How can a binder grip a surface where oily side chains lie among charged ones? The target, a bacterial DUF5678 domain-containing protein, poses this problem across helices, strands and loops. Our binder is a nanobody, numbered sequentially along its chain. None of these designs has been made or tested, so all structures and binding effects are predictions.

Target: MQTMSMSSDFDLTAFAEKAERIYAERYKADFEKLYHGKIVAIEPESGECFLGDSKMAAAISAKKRFPGGVFHFIRVGHQAMYKRR

Starting nanobody: QVQLQESGGGLVQTGGSLRLSCKASGRTFSIDRMAWSRQAPGKQREFVASIDWSDGKTYYSGSVKGRFTVSRDNAKETVYLQMNDLKPEDSAVYYCAAYLRYRGSGGFHVYPYWGRGTQVTVSS

Computed backbone of the complex, before any changes:
């Protein structure tokens, strides 16, 4: 059984897509009403997220919970220029 | 450390009413706001209602506005959702959310917590 041996290209793409699905399914509807403009750090393996005023603030919170973790960052709200991670 | 305890779900006829409650228990944190969301099978989770803890300001989704009322009891750290004129499309698992504020470096920090949910089923 192998959980972490996938190619780096596949892992990075799958990681970001999973994080975006989790955000859309669990958090986006609430956060856009309640926390517009905040930064969300998402840990896709657990599905947990962390809100802050900045990427740094969200990352600090995320790192305390998941030291050494890798996170995906989303700004709450519509971004006219948002196209890639 | 933080526990969210939802109650009040069940089976009700179309046009009926239910009142949900959710108590946040635990210590060492401030509540920024509490909220309700719901998820029906095969559908995305949707926002239902929220209440700001400091001033009691409320927000509602369009689908429930006028039928549902969110309220709070600050002393009991409890949020309520009064659901009137229920329709079959209101059937879902209803989740309580607490947005807890902590002091930390970098300013604003809010950690969302979700309850386990309570089933509401509205029969025709």
């Amino acid at each position: 059984m192998q959980t972490m041996s996938m190619s780096s290209d596949f892992d990075l793409t799958a990681f970001a897509e999973k994080a975006e699905r989790i955000y859309a399914e669990r958090y986006k509807a609430d956060f856009e009403k309640l926390y517009h403009g905040k930064i969300v750090a998402i840990e896709p393996e657990s599905g947990e997220c962390f809100l802050g005023d900045s990427k740094m603030a969200a990352a600090i919170s995320a790192k305390k919970r998941f030291p050494g973790g890798v996170f995906h960052f989303i700004r709450v709200g519509h971004q006219a220029m948002y196209k890639r991670r | 450390q933080v526990q969210l305890q939802e109650s009040g779900g069940g089976l009700v006829q179309t046009g009926g009413s239910l009142r949900l409650s959710c108590k946040a228990s635990g210590r060492t944190f401030s509540i920024d706001r509490m909220a309700w969301s719901r998820q029906a099978p095969g559908k995305q989770r949707e926002f239902v209602a929220s209440i700001d803890w400091s001033d009691g300001k409320t927000y509602y989704s369009g689908s429930v506005k006028g039928r549902f009322t969110v309220s709070r009891d600050n002393a009991k750290e409890t949020v309520y959702l009064q659901m009137n004129d229920l329709k079959p499309e209101d059937s879902a698992v209803y989740y309580c959310a607490a947005y807890l504020r902590y002091r930390g470096s970098g300013g604003f920090h809010v950690y969302p917590y979700w309850g386990r949910g309570t089933q509401v089923t509205v029969s025709s």

Each variant makes replacements in the parent sequence, the best binder so far, and is compared with it.

## Variant 1

Do R33S and S50M together raise, lower or preserve binding?

Result: They are predicted to lower it. In the parent, CDR1's Arg33 lies against target Leu34 and Tyr35 and hydrogen-bonds to the Leu34 backbone, while CDR2's Ser50 also touches Leu34. The variant has no reliable pose, and either replacement could be responsible.

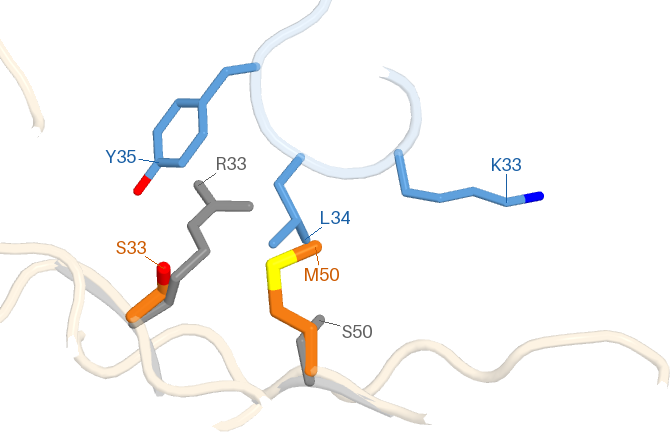
R33S and S50M on the parent's pose near target Lys33, Leu34 and Tyr35, with old side chains gray, new ones orange and target residues blue. Dashes in these pictures mark polar contacts in a single prediction; the description keeps to bonds found in a majority of the models.

## Variant 2

Does F108V affect how the nanobody binds?

Result: It seems to: predicted binding weakens. Phe108 in CDR3 contacts target Tyr35, Lys38, Gly52 and Asp53. Valine probably cannot span this patch as the ring does, and its placement is uncertain.

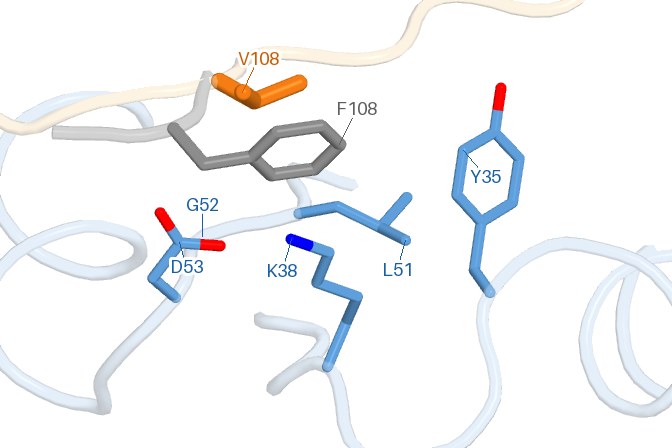
F108V beside target Tyr35, Lys38 and Asp53.

## Variant 3

Does binding get worse or better with Y99A?

Result: Worse, the prediction says. CDR3's Tyr99 hydrogen-bonds to target Asp30 and nestles against Phe31, Leu34 and Tyr35. Alanine lacks both ring and hydroxyl, which plausibly explains why no dependable complex emerges.

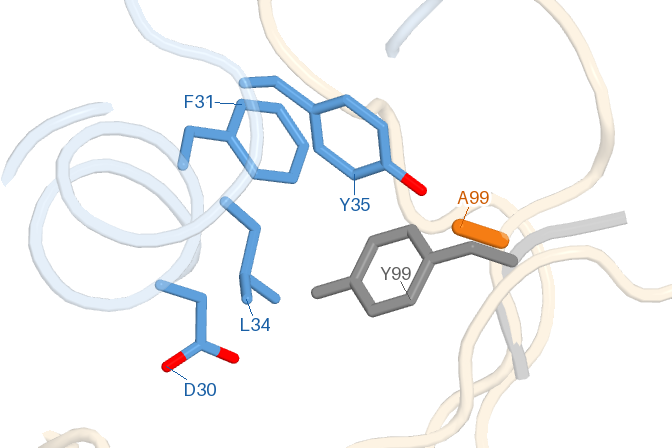
Y99A on the parent's pose near target Asp30, Phe31, Leu34 and Tyr35.

## Variant 4

Does R33K weaken or strengthen binding?

Result: It strengthens predicted binding. The binder's new lysine keeps arginine's charge and its contact with target Leu34 and Tyr35. Yet the hydrogen bond to the Leu34 backbone disappears, as does that from binder Tyr99 to target Asp30, so the contacts do not explain the gain. R33K joins the parent sequence.

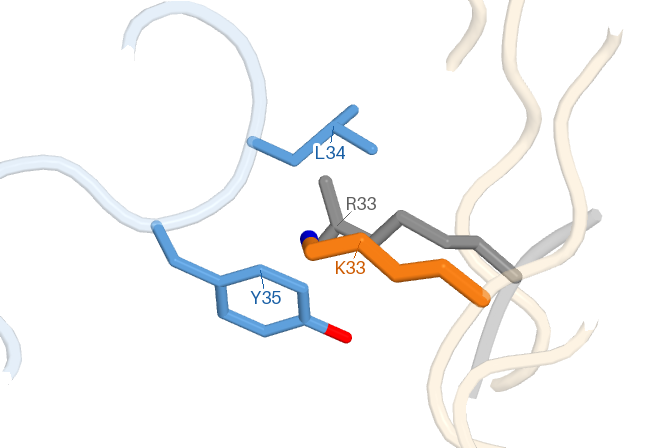
R33K beside target Leu34 and Tyr35.

## Variant 5

Will Y99K raise, lower or preserve binding?

Result: It lowers predicted binding sharply. Binder Tyr99 still rests against target Phe31, Leu34 and Tyr35. Lysine brings a charge and no flat ring to this oily cluster, a likely mismatch, and no clear pose results.

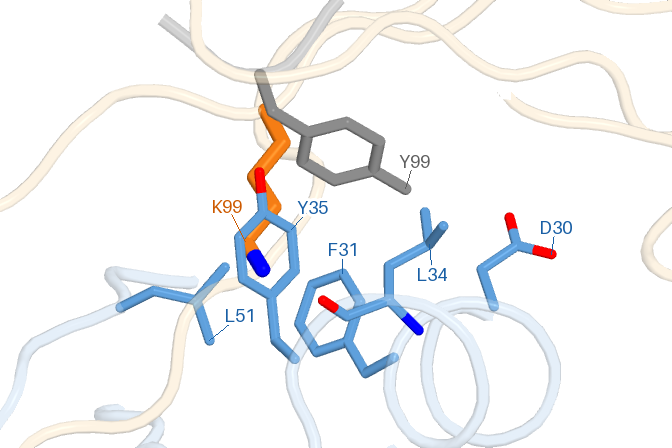
Y99K on the parent's pose near target Phe31, Leu34 and Tyr35.

## Variant 6

Do D32N and F108G affect binding?

Result: They seem to: modelled binding weakens greatly. CDR1's Asp32 hydrogen-bonds to target Tyr35, and asparagine removes its charge. Glycine strips away the binder ring that covers target Tyr35, Lys38 and Leu51 through Asp53. Either loss might explain the unresolved pose.

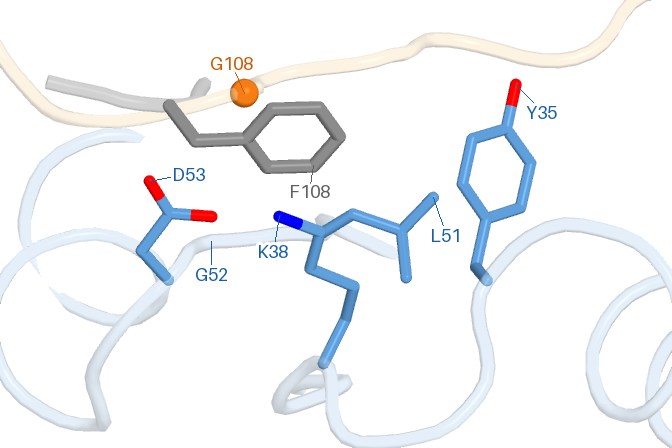
F108G beside target Tyr35, Lys38 and Asp53.

## Variant 7

Is binding worse or better with P112W?

Result: Much worse, by prediction. CDR3's Pro112 sits against target Phe31 and Cys49. Tryptophan may crowd this spot or remove a backbone constraint that shapes the loop; without a trustworthy pose, we cannot tell.

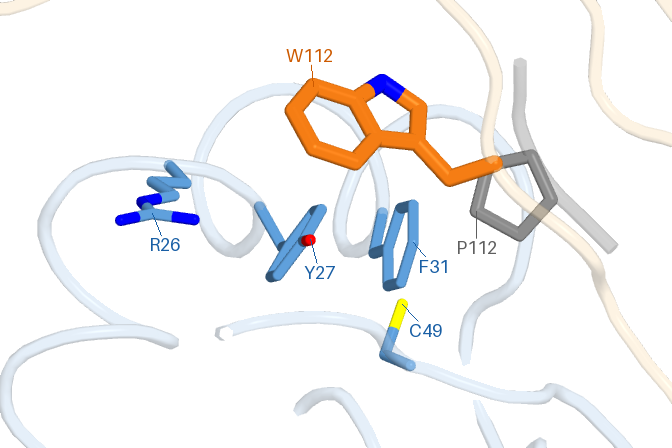
P112W on the parent's pose near target Phe31 and Cys49.

## Variant 8

Do D32Y and V110Y weaken or strengthen binding?

Result: They weaken it severely in the model. The binder loses the carboxylate that bonds to target Tyr35. A ring also replaces CDR3's Val110, which touches target Leu51 and pairs with its backbone. The complex is uncertain, and the two effects cannot be separated.

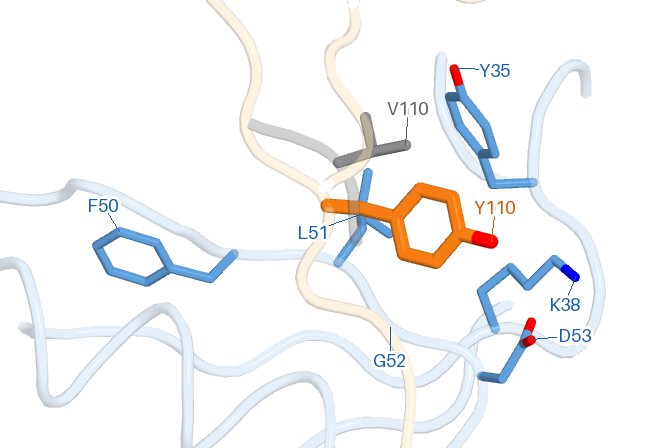
V110Y on the parent's pose near target Tyr35, Lys38 and Leu51.

## Variant 9

Do A35V and F108I raise, lower or preserve binding?

Result: They are expected to lower it. CDR1's Ala35 only grazes target Leu34, and valine adds bulk there. Isoleucine keeps binder position 108 oily but may cover target Tyr35 and Lys38 less well than a ring. No firm pose settles which matters.

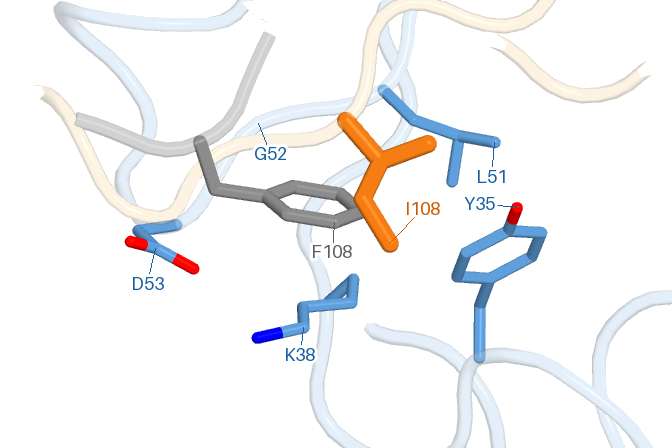
F108I on the parent's pose near target Tyr35, Lys38 and Asp53.

## Variant 10

Does combining D32G with Y99A affect binding?

Result: It seems to: predicted binding falls steeply. The binder gives up both Asp32's hydrogen bond to target Tyr35 and the ring against target Phe31, Leu34 and Tyr35. Little may remain to hold this patch, and the pose is unreliable.

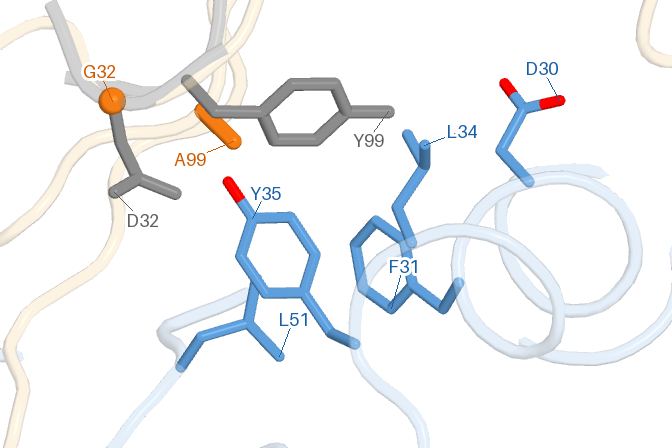
Y99A and D32G on the parent's pose near target Phe31, Leu34 and Tyr35.

## Variant 11

Does binding get worse or better with Y99Q and F108W?

Result: Far worse, as computed. Glutamine puts a polar amide where the binder's ring met target Phe31 and Leu34, while tryptophan enlarges the ring beside target Lys38 and Asp53. No convincing complex appears, and neither replacement can be singled out.

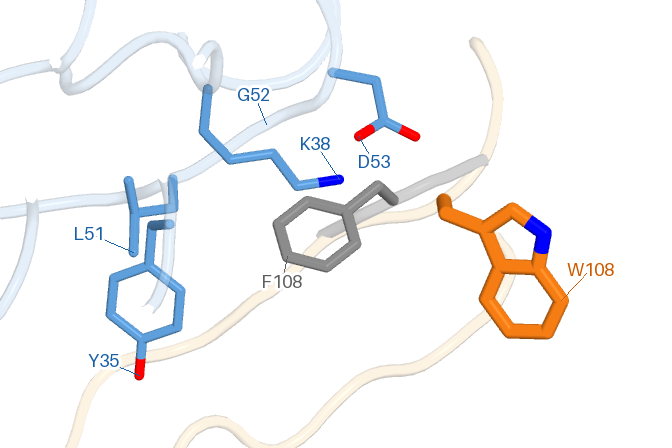
F108W beside target Tyr35, Lys38 and Asp53.

## Variant 12

Do G106S and V110Y weaken or strengthen binding?

Result: They strengthen predicted binding greatly. CDR3's Gly106 had no lasting contact; serine touches target Met56 and Ala57 and makes a backbone hydrogen bond to Ser54. Binder Tyr110 keeps valine's contact and backbone pairing with target Leu51, adds Tyr35, Lys38 and Gly52, and hydrogen-bonds to Asp53. Meanwhile, binder Phe108 leaves target Tyr35 and Lys38, and binder His109 reaches target Ile60.

Both replacements enter the parent sequence, though neither is tested alone. Since variant 8 also contains V110Y, its setback may reflect D32Y or the absence of Ser106.

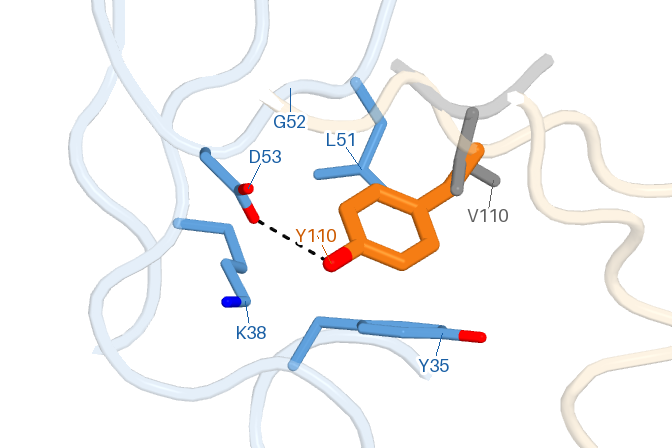
V110Y beside target Tyr35, Lys38, Leu51 and Asp53.

## Variant 13

Will G107Y and Y110F raise, lower or preserve binding?

Result: They lower it markedly in the prediction. CDR3's Gly107 just brushes target Asp53 and Ala57, and a ring may not suit this turn of the loop. Phenylalanine removes binder Tyr110's hydroxyl, its likely link to target Asp53. The uncertain pose leaves both explanations open.

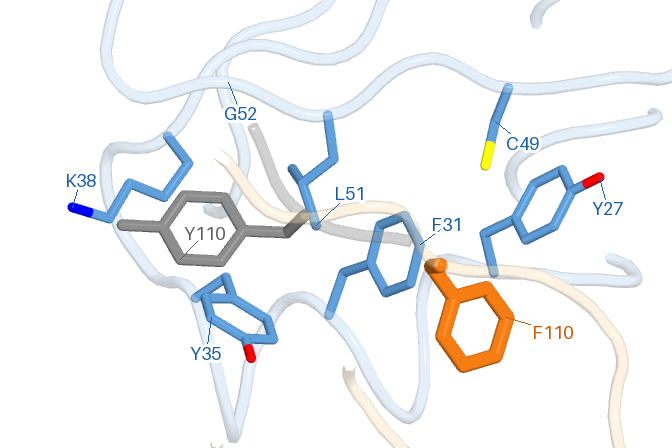
Y110F on the parent's pose near target Tyr35, Lys38 and Leu51.

## Variant 14

Do D32W and G107K affect binding?

Result: They seem to: computed binding is far weaker. Tryptophan cannot accept a hydrogen bond from target Tyr35 as binder Asp32 can. Lysine might attract target Asp53, but it sacrifices glycine's flexibility. No credible pose shows such a pairing.

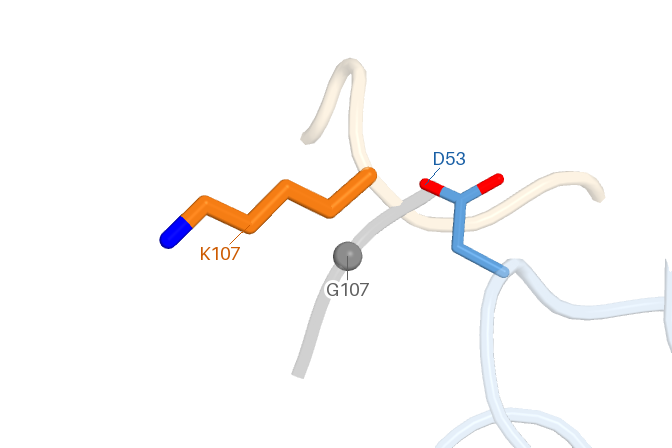
G107K beside target Asp53.

## Variant 15

Is binding worse or better with F108W and Y110S?

Result: Much worse, the model suggests. Binder Phe108 now contacts only target Asp53, while Tyr110 covers Tyr35, Lys38 and Leu51. Serine cannot fill that space, and the larger neighbouring ring apparently fails to compensate or itself interferes. The pose is left undetermined.

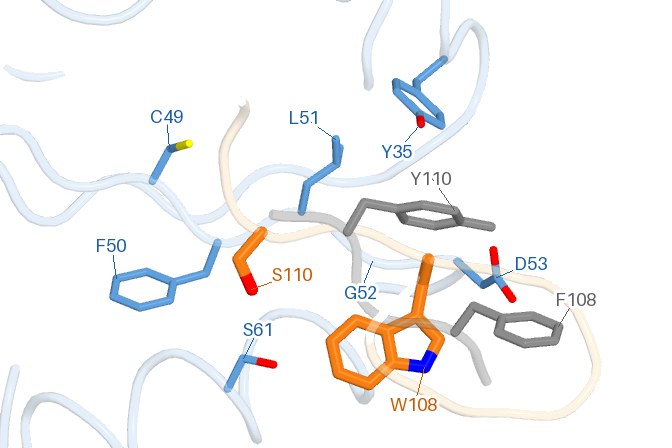
Y110S and F108W on the parent's pose near target Tyr35, Leu51 and Asp53.

## Variant 16

Does K33I weaken or strengthen binding?

Result: It weakens predicted binding drastically, leaving no secure pose. Binder Lys33 lies along target Leu34 and Tyr35, as arginine did. Oiliness alone seems insufficient: shorter, branched isoleucine lacks the reach and charge that those two share.

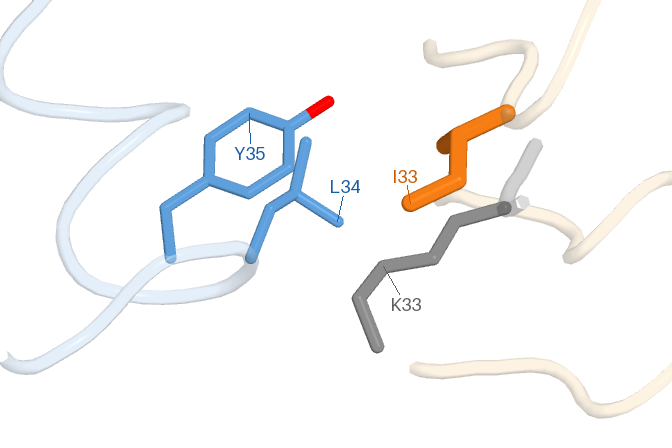
K33I beside target Leu34 and Tyr35.

## Variant 17

Do A35S and F108V raise, lower or preserve binding?

Result: They are predicted to raise it. Binder Ser35 grazes target Leu34 as alanine did, and Val108 retains phenylalanine's contact and backbone hydrogen bonds with target Asp53. Binder Tyr110 loses its hydrogen bond to Asp53, and Ser106 its contact with target Ala57, so the contacts leave the gain unexplained.

Unlike in variant 2, valine may be tolerated because Tyr110 now covers target Tyr35 and Lys38. Both replacements pass into the parent sequence.

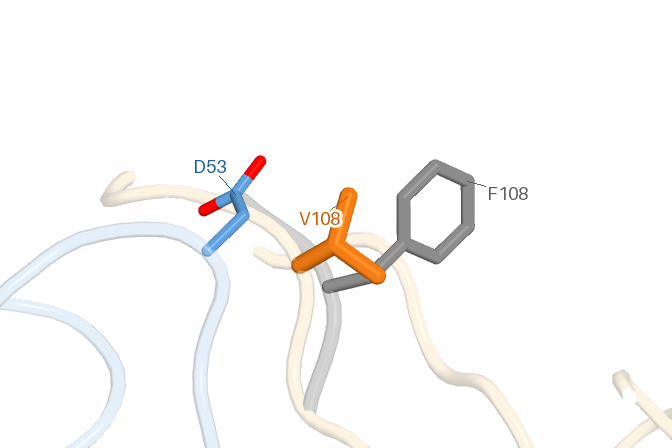
F108V beside target Asp53.

## Variant 18

Does Y110D affect binding?

Result: It seems to: predicted binding weakens greatly. The binder's aspartate keeps the backbone pairing with target Leu51 and touches Tyr35, but loses Lys38, Gly52 and Asp53. Binder Ser106 also loses its hydrogen bond to target Ser54, and binder Arg101 approaches the like-charged target Lys38. A small acid appears a poor substitute for the ring.

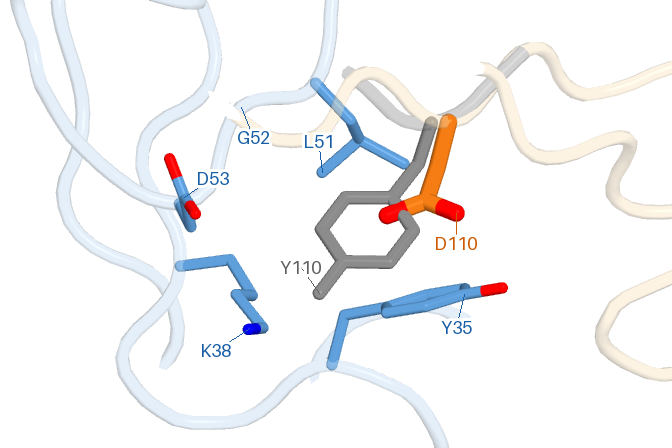
Y110D beside target Tyr35, Lys38, Leu51 and Asp53.

## What the target asks of a binder

Variant 17 is the best design, carrying R33K, A35S, G106S, F108V and V110Y. Its interface is confidently modelled, and its predicted binding is far better than at the start.

Final nanobody: QVQLQESGGGLVQTGGSLRLSCKASGRTFSIDKMSWSRQAPGKQREFVASIDWSDGKTYYSGSVKGRFTVSRDNAKETVYLQMNDLKPEDSAVYYCAAYLRYRGSSGVHYYPYWGRGTQVTVSS

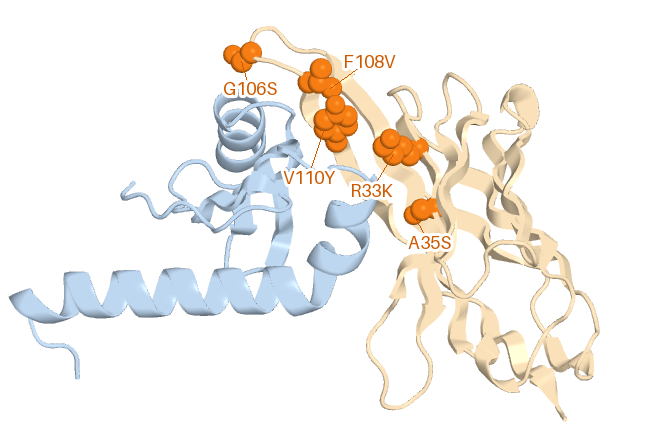
The final complex, with the target pale blue, the binder pale orange and side chains that differ from the start as orange spheres.

Around target Phe31, Leu34 and Tyr35, the predictions favor tyrosine at binder position 99 and a long, positive side chain at 33, preferably lysine. They also favor keeping binder Asp32 bonded to target Tyr35, although it is never replaced alone.

Along target Leu51 to Ser54, they favor backbone hydrogen bonds from binder positions 106, 108 and 110. Serine suits 106, and tyrosine at 110 covers target Tyr35 and Lys38, after which valine can serve at 108. Binder His109 adds hydrogen bonds to target Ala57 and Ser61, while framework Phe47 and Trp114 meet target Leu34 and Tyr27, respectively; these three go unvaried.

The predictions argue against alanine or lysine at binder position 99, isoleucine at 33, aspartate at 110, tryptophan at 112, and shrinking 108 while no other ring covers its patch. Large replacements for binder Gly107 also look risky, though that evidence comes only from paired changes.